Side-chain swaps in an antibody against ThiS

The target was ThiS from Mycobacteriales, a small sulfur-carrier protein of thiamine biosynthesis. Its sequence was: MNLTVNDQPVSTDTTTLAGLLEETLGSLPDAGVAVAVDGDVVPRSHWERELTEGLTIDILTAVQGG

The binder was an antibody Fv with a heavy chain (HC) and a light chain (LC), each numbered sequentially. It started as: VH: EVQLVQSGAEVKKPGSSVKVSCKASGGNFRFHRLSWVRQAPGQGLEWMGVIAPVFDSTNYAQKFQGRVTITADESTSTAYMELSSLRSEDTAVYYCARPSQIGFPFDSWGQGTLVTVSS VL: NFMLTQPHSVSESPGKTVTISCTRSSGSIGSNYVQWYQQRPGSAPTTVIYENNKRASGVPDRFSGSIDSSSNSASLTISGLKTEDEADYYCQSLDSSTGSAVFGGGTKLTVL

Structure prediction before any mutation:
Amino acid sequence: MNLTVNDQPVSTDTTTLAGLLEETLGSLPDAGVAVAVDGDVVPRSHWERELTEGLTIDILTAVQGG
Amino acid sequence: EVQLVQSGAEVKKPGSSVKVSCKASGGNFRFHRLSWVRQAPGQGLEWMGVIAPVFDSTNYAQKFQGRVTITADESTSTAYMELSSLRSEDTAVYYCARPSQIGFPFDSWGQGTLVTVSS
Amino acid sequence: NFMLTQPHSVSESPGKTVTISCTRSSGSIGSNYVQWYQQRPGSAPTTVIYENNKRASGVPDRFSGSIDSSSNSASLTISGLKTEDEADYYCQSLDSSTGSAVFGGGTKLTVL
């Protein structure tokens, strides 16, 4: 599956947003992550949604400093 | 590619305030972190603070707490840094800079804005 | 809360190797990744090294980064020095306790 993640082309075998987040971040943190799909913020309760080909994903961690 | 364009140079008197803008293009502005870093003439880089619009959060270096305010306007994709109670020691080039979305380095920098504080 | 200390200046001849140190005052150098930036006069900084030892895109392989836990320091090494390497160099790390980016004081590299 081919996506755009943080403005970069990404090829992944993951099928859910939660799976992609875990692959990208190394773990699925309890807090301090914001996600958008095609520009729309997706709350944590909806992270089990299916991925589709060509989605644009933005991921931001609450990194201290910066 | 994210590009950061800053407002022009300013000359200010001691005791006044300055507000520098940083317009971002490219990427999703709400998902940026934008930092402000200054450099006095002949001196090193000094981090001032950061805003993360999606988290509605700011963090300021201790040295500037109480004098600096960092804001963002999502409708114009523009961050602002306001420094109050200016002194001659505040004469510097002020940069906006974007860390990567999940860490460092600072991978985009504005061109810098010279602020001169003179009596 | 820590400081990063760099030598004020270093110099070396073209073709030689220089190492710029970055010593952390408290806590471990390994606690947070170290970045290195190059700054030429009148320009914004640009990334040379990130995550201790990774070269940024377009940076020649004669630039390398390392950390050393025994001296609690990071190092930027430039081999085969060229006159275009003459610049100021800054190390940078995250202070996790305050959420602040911490820069070293900077090192002026002169290529003679």
């Amino acid at each position: 599956m081919n996506l755009t993640v943080n403005d970069q082309p990404v090829s992944t075998d993951t099928t859910t947003l939660a799976g992609l987040l875990e692959e990208t971040l190394g773990s699925l943190p309890d807090a301090g992550v914001a996600v958008a799909v095609d520009g729309d913020v997706v709350p944590r309760s909806h992270w089990e949604r299916e991925l589709t080909e060509g989605l644009t994903i933005d991921i931001l961690t609450a990194v201290q400093g910066g | 590619e994210v590009q950061l364009v800053q407002s022009g140079a300013e000359v200010k008197k001691p005791g006044s305030s300055v507000k520098v803008s940083c317009k971002a293009s490219g990427g999703n502005f709400r998902f940026h972190r934008l930092s402000w870093v200054r450099q006095a003439p002949g001196q090193g880089l000094e981090w001032m603070g950061v805003i993360a619009p999606v988290f509605d959060s700011t963090n300021y270096a201790q040295k500037f707490q109480g004098r600096v305010t960092i804001t963002a306007d999502e409708s114009t994709s523009t961050a602002y840094m306001e420094l109050s109670s200016l002194r001659s020691e505040d004469t510097a080039v002020y940069y906006c800079a974007r860390p990567s979305q999940i860490g460092f380095p600072f991978d985009s920098w504005g061109q810098g804005t010279l602020v001169t504080v003179s009596s | 809360n820590f400081m990063l200390t760099q030598p004020h200046s270093v110099s070396e001849s073209p073709g030689k190797t220089v190492t710029i140190s970055c010593t952390r005052s408290s806590g471990s150098i390994g606690s947070n990744y170290v970045q290195w930036y190059q700054q030429r006069p009148g320009s914004a900084p640009t990334t040379v090294i990130y995550e201790n030892n990774k070269r940024a895109s377009g940076v020649p392989d004669r630039f390398s980064g390392s950390i050393d836990s025994s001296s609690n320091s990071a190092s930027l090494t430039i081999s085969g020095l060229k006159t275009e390497d003459e610049a100021d160099y800054y190390c940078q790390s995250l202070d996790s306790s305050t959420g602040s980016a911490v820069f070293g004081g900077g090192t002026k590299l002169t290529v003679l």

The site on ThiS comprised a largely hydrophobic strand surface around Ala34 and Leu60, a polar edge with Asn6, Asp7 and Asp58, and the tail ending in Gln64, Gly65 and Gly66. Below, binder residues are marked HC or LC, and their contact partners belong to ThiS. All structures and binding effects were predicted by computation, and none was an experimental finding. Each candidate was made from, and compared with, the best design so far, called the parent.

The first candidate swapped HC Val50 to Lys in CDR-H2, where valine had grazed Gly66. Predicted affinity fell sharply, and the complex could not be placed with confidence. A long, charged side chain probably fitted poorly in the space that received the tail.

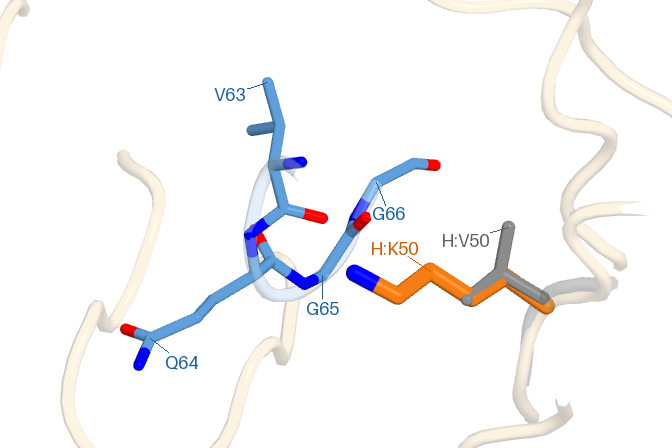
HC Val50 to Lys, overlaid on the parent's pose near target Val63 to Gly66, with the old side chain gray, the new one orange and target residues blue. Here and below, any dashes link polar atoms that lie close in one sampled model; the text goes by what most predictions agree on, which may be fewer bonds.

The next paired HC Gly27 to Glu in CDR-H1 with HC Pro99 to Glu in CDR-H3. The old residues had lightly touched Asp7 and Gly66, respectively. The modelled interaction became far weaker, with no reliable binding geometry. Repulsion from Asp7 or the target's terminal carboxylate was plausible, but neither swap was tested alone.

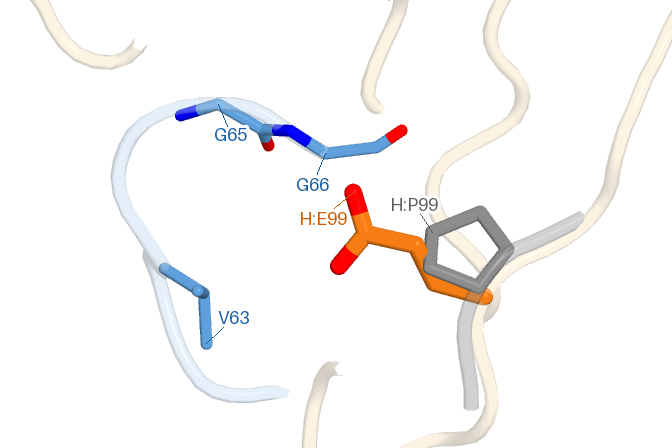
HC Pro99 to Glu, overlaid on the parent's pose near target Val63, Gly65 and Gly66.

HC Val54 to Asp in CDR-H2 came with LC Gly99 to Asn in CDR-L3. The valine had rested against Ala34 and Leu60, while the glycine had shared a backbone hydrogen bond with Gly65. A large decrease in predicted affinity followed, and the arrangement of the complex was uncertain. Burying a charge against hydrophobic residues was a likely cost, although the asparagine may have contributed.

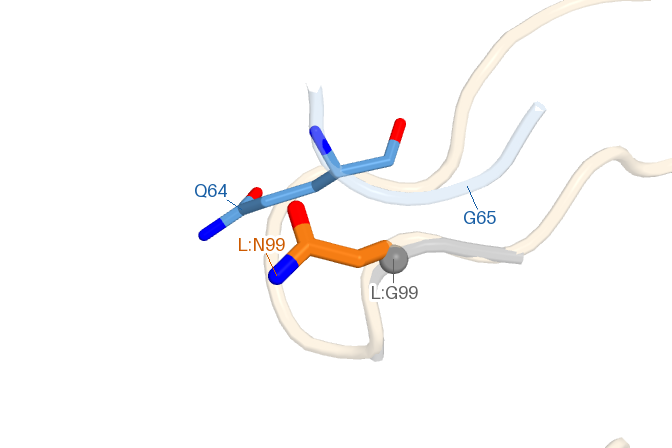
LC Gly99 to Asn, overlaid on the parent's pose beside target Gln64 and Gly65.

Another pair was HC Thr58 to Ile in CDR-H2 and HC Phe104 to Tyr in CDR-H3. The threonine had made no lasting target contact, and the phenylalanine had lain against Gly66. Predicted affinity increased, and both swaps entered the parent. The isoleucine also made no steady contact and the tyrosine only brushed Gln64, so the contacts did not explain the gain or show which swap supplied it.

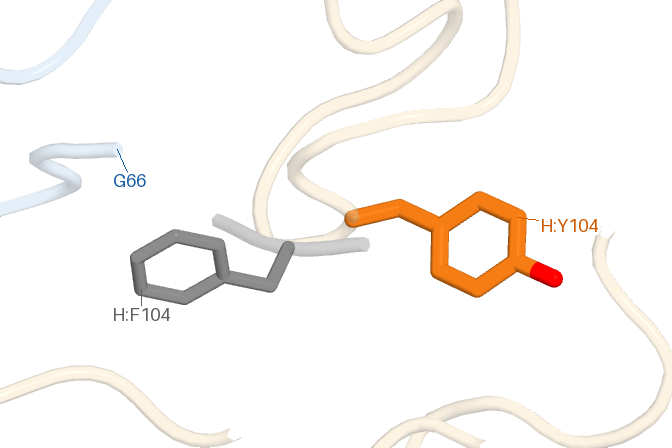
HC Phe104 to Tyr, with target Gly66.

HC Arg33 to Thr altered a CDR-H1 residue that had packed against Leu60 and Gln64 and hydrogen-bonded to the Thr61 backbone. The modelled interaction got much weaker, and no trustworthy pose emerged. Threonine was probably too short to bridge strand and tail.

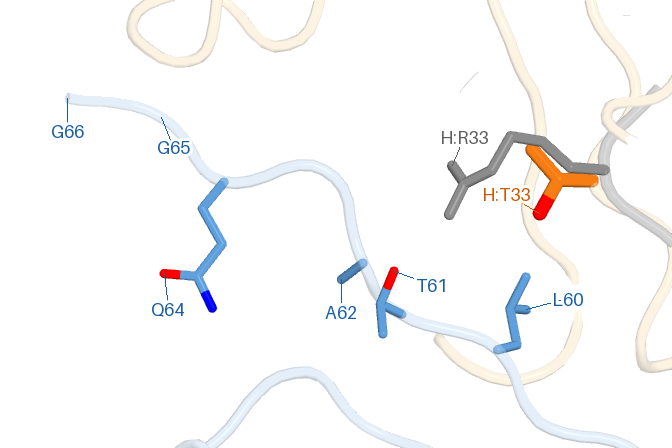
HC Arg33 to Thr, with target Leu60, Thr61 and the tail.

HC Arg33 to Ser replaced the same bridging arginine. Predicted affinity decreased, though less steeply. Serine scarcely reached Leu60, and Gly66 lost its contacts with HC Ser35, HC Trp47 and HC Val50 while meeting LC Tyr33. Both results suggested that arginine's reach helped seat the tail.

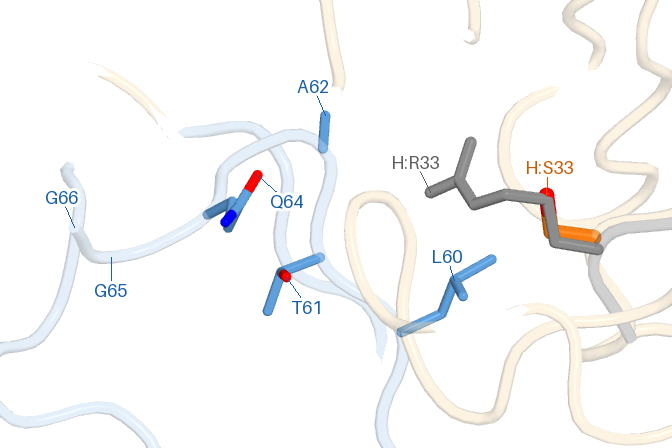
HC Arg33 to Ser, with target Leu60, Thr61 and the tail.

LC Gly99 to Thr added a side chain where the parent had a backbone hydrogen bond, by then to Gly66. Predicted affinity was essentially unchanged, and the parent was retained. Threonine packed against Val63, perhaps offsetting contacts lost elsewhere with Ile59, Gln64 and Gly66.

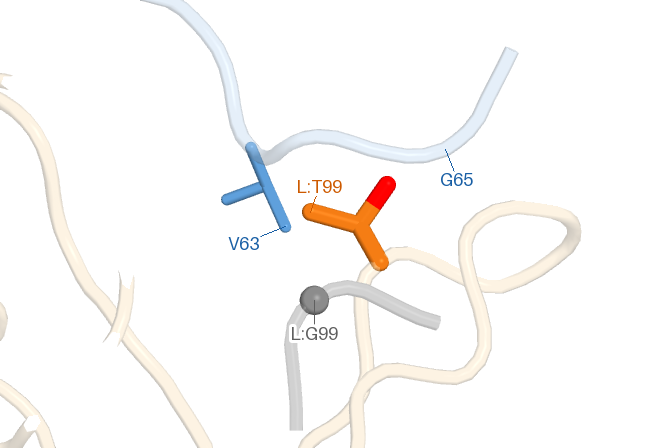
LC Gly99 to Thr, with target Val63 and Gly65.

HC Gly27 to Tyr revisited the glycine that grazed Asp7. The modelled interaction stayed about as strong, and the swap was not kept. Tyrosine likewise only skimmed Asp7. New contacts elsewhere with Asn6, Ala62 and Gly65 may have balanced losses around Gly66.

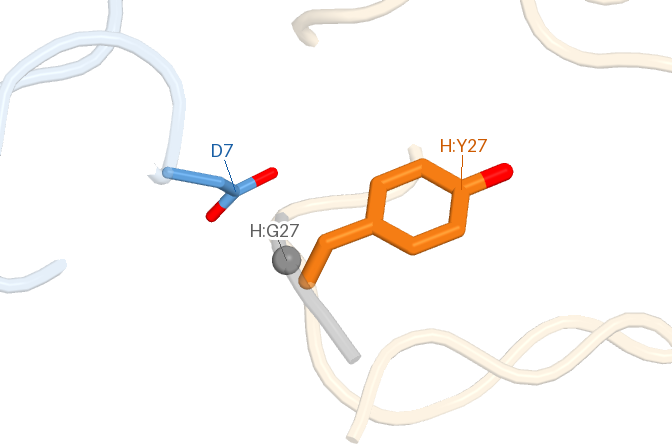
HC Gly27 to Tyr, with target Asp7.

HC Pro99 to Val changed a residue with no persistent target contact in the parent. The modelled interaction got stronger, making this the new parent. Valine packed against Gly66, although HC Ile102 lost touch with Leu25 and Ile59, and LC Leu94 with Gln64. A compact nonpolar group may have suited the tail's end, and removing proline may also have relaxed the loop.

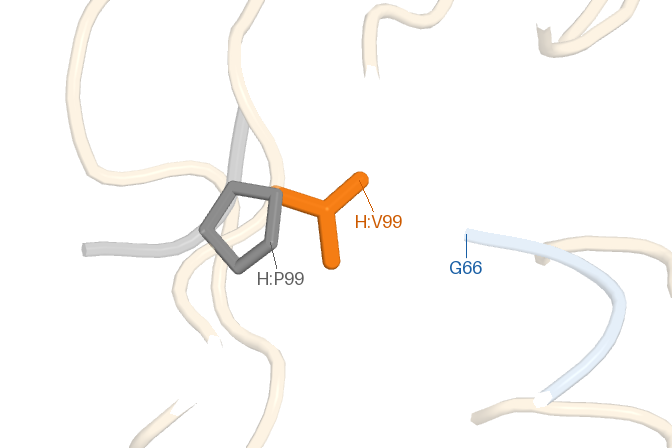
HC Pro99 to Val, with target Gly66.

HC Phe31 to Tyr added a hydroxyl to a CDR-H1 ring that had nestled among Ala34, Val35, Ala36, Val41, Asp58 and Leu60. Predicted affinity dropped greatly. Tyrosine kept the other contacts but lost Val41 and Leu60. This mostly hydrophobic patch apparently had little room for a polar tip.

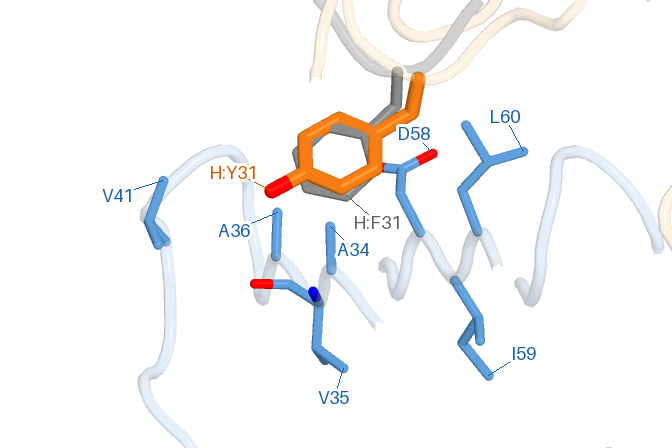
HC Phe31 to Tyr, with target residues including Ala34, Val41, Asp58 and Leu60.

Next door, HC His32 to Phe replaced a residue without steady target contact. Predicted affinity rose, and the swap was carried forward. Phenylalanine only lightly touched Asp7 and Leu60, too little to explain the result, though it may have supported the loop between HC Phe31 and HC Arg33.

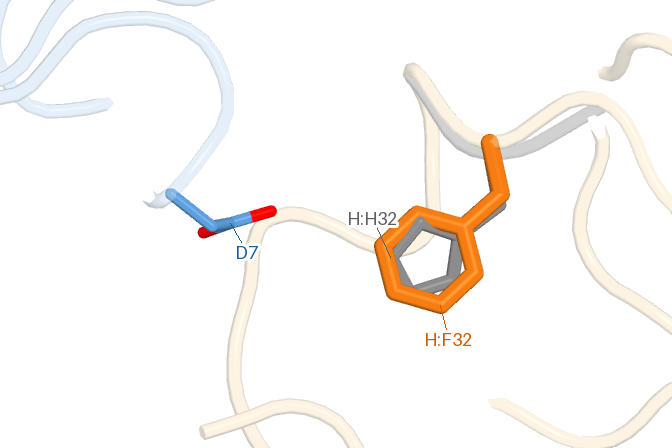
HC His32 to Phe, with target Asp7.

HC Arg30 to Ser shortened a CDR-H1 side chain that had just reached Val41. The modelled interaction weakened. Serine made no lasting contact, and HC Gln101 lost its packing and hydrogen bond with Thr61. Arginine may have helped indirectly, through loop shape or attraction to this acidic target.

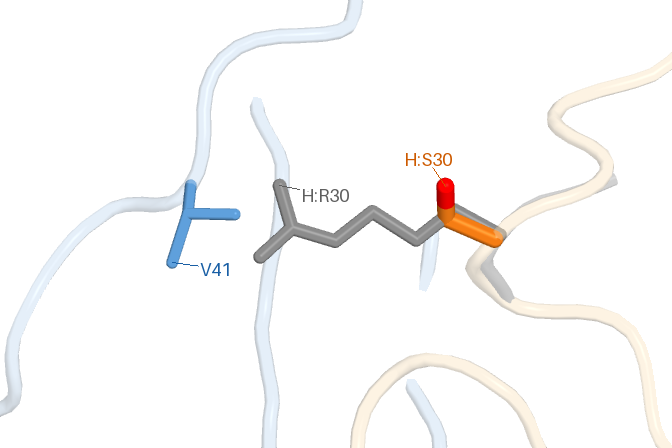
HC Arg30 to Ser, with target Val41.

HC Arg30 to Met was then combined with LC Gly99 to Tyr. The arginine had grazed Val41, and the glycine the tail from Gln64 to Gly66. Predicted affinity went down. Tyrosine formed a backbone hydrogen bond with Gly66, but methionine found no steady partner and HC Gln101 again lost packing against Thr61. Losing arginine was a plausible cause, though the swaps were not separated.

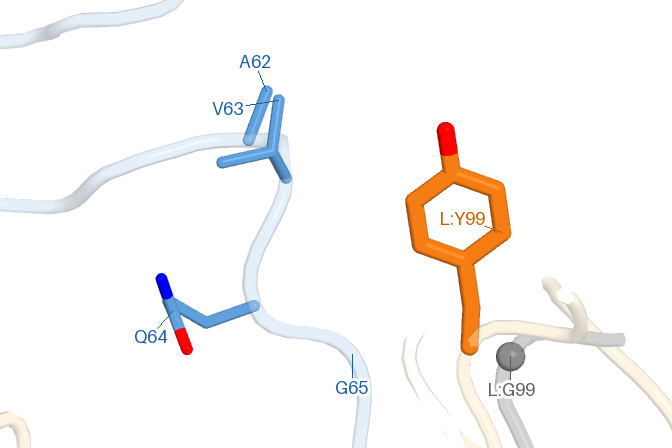
LC Gly99 to Tyr, with target Ala62 to Gly65.

HC Val99 to Gln replaced the valine lying against Gly66. Predicted affinity held roughly level, so valine stayed. Glutamine hydrogen-bonded to Gln64, apparently trading one tail contact for another of similar worth.

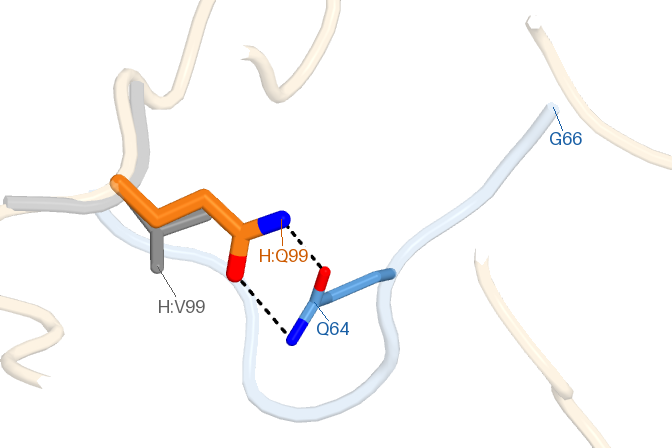
HC Val99 to Gln, with target Gln64 and Gly66.

HC Phe32 to Trp enlarged the ring that brushed Asp7 and Leu60. The result was a weaker modelled interaction. Tryptophan made the same faint contacts, which left the loss unexplained, although its bulk may have disturbed the loop.

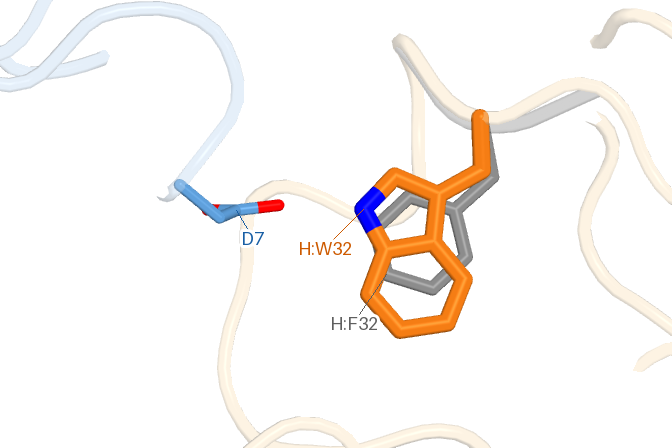
HC Phe32 to Trp, with target Asp7.

The best design overall carried HC Thr58 to Ile, HC Phe104 to Tyr, HC Pro99 to Val and HC His32 to Phe. Its predicted affinity was far above that of the start, and its interface was modelled with moderate confidence. Its sequence was: VH: EVQLVQSGAEVKKPGSSVKVSCKASGGNFRFFRLSWVRQAPGQGLEWMGVIAPVFDSINYAQKFQGRVTITADESTSTAYMELSSLRSEDTAVYYCARVSQIGYPFDSWGQGTLVTVSS VL: NFMLTQPHSVSESPGKTVTISCTRSSGSIGSNYVQWYQQRPGSAPTTVIYENNKRASGVPDRFSGSIDSSSNSASLTISGLKTEDEADYYCQSLDSSTGSAVFGGGTKLTVL

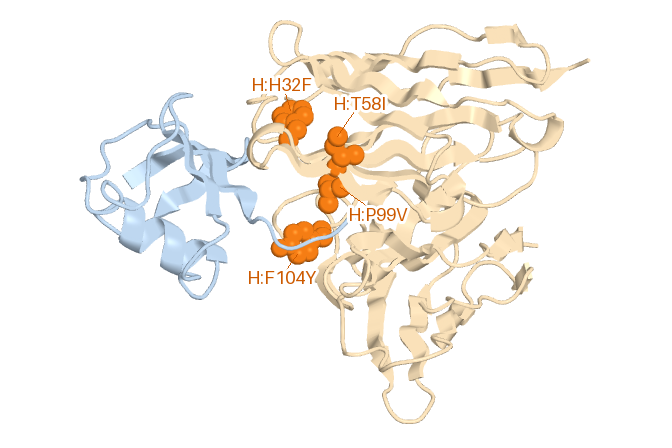
The final complex, with the target pale blue, the binder pale orange and side chains that differed from the start as orange spheres.

Taken together, the predictions favored nonpolar cover for the target's strands, provided by HC Phe31, HC Val54 and HC Phe55, with the long HC Arg33 reaching the Thr61 backbone. They favored an uncharged cradle for Gly66, including HC Ser35, HC Trp47, HC Val50, HC Val99 and HC Phe106, although glutamine served about equally at HC position 99. Polar partners completed the final interface: HC Asn28 bonded to Asp58, HC Arg98 formed a salt bridge with Asp7, and HC Gln101 and HC Tyr104 bonded to Thr61.

Despite little direct contact, the predictions also preferred arginine at HC position 30 and phenylalanine over histidine or tryptophan at HC position 32. They disfavored shortening HC Arg33, adding a hydroxyl to HC Phe31 and placing lysine at HC position 50. Acidic residues near Asp7, the tail or the hydrophobic strands also looked best avoided, though that evidence came only from paired swaps.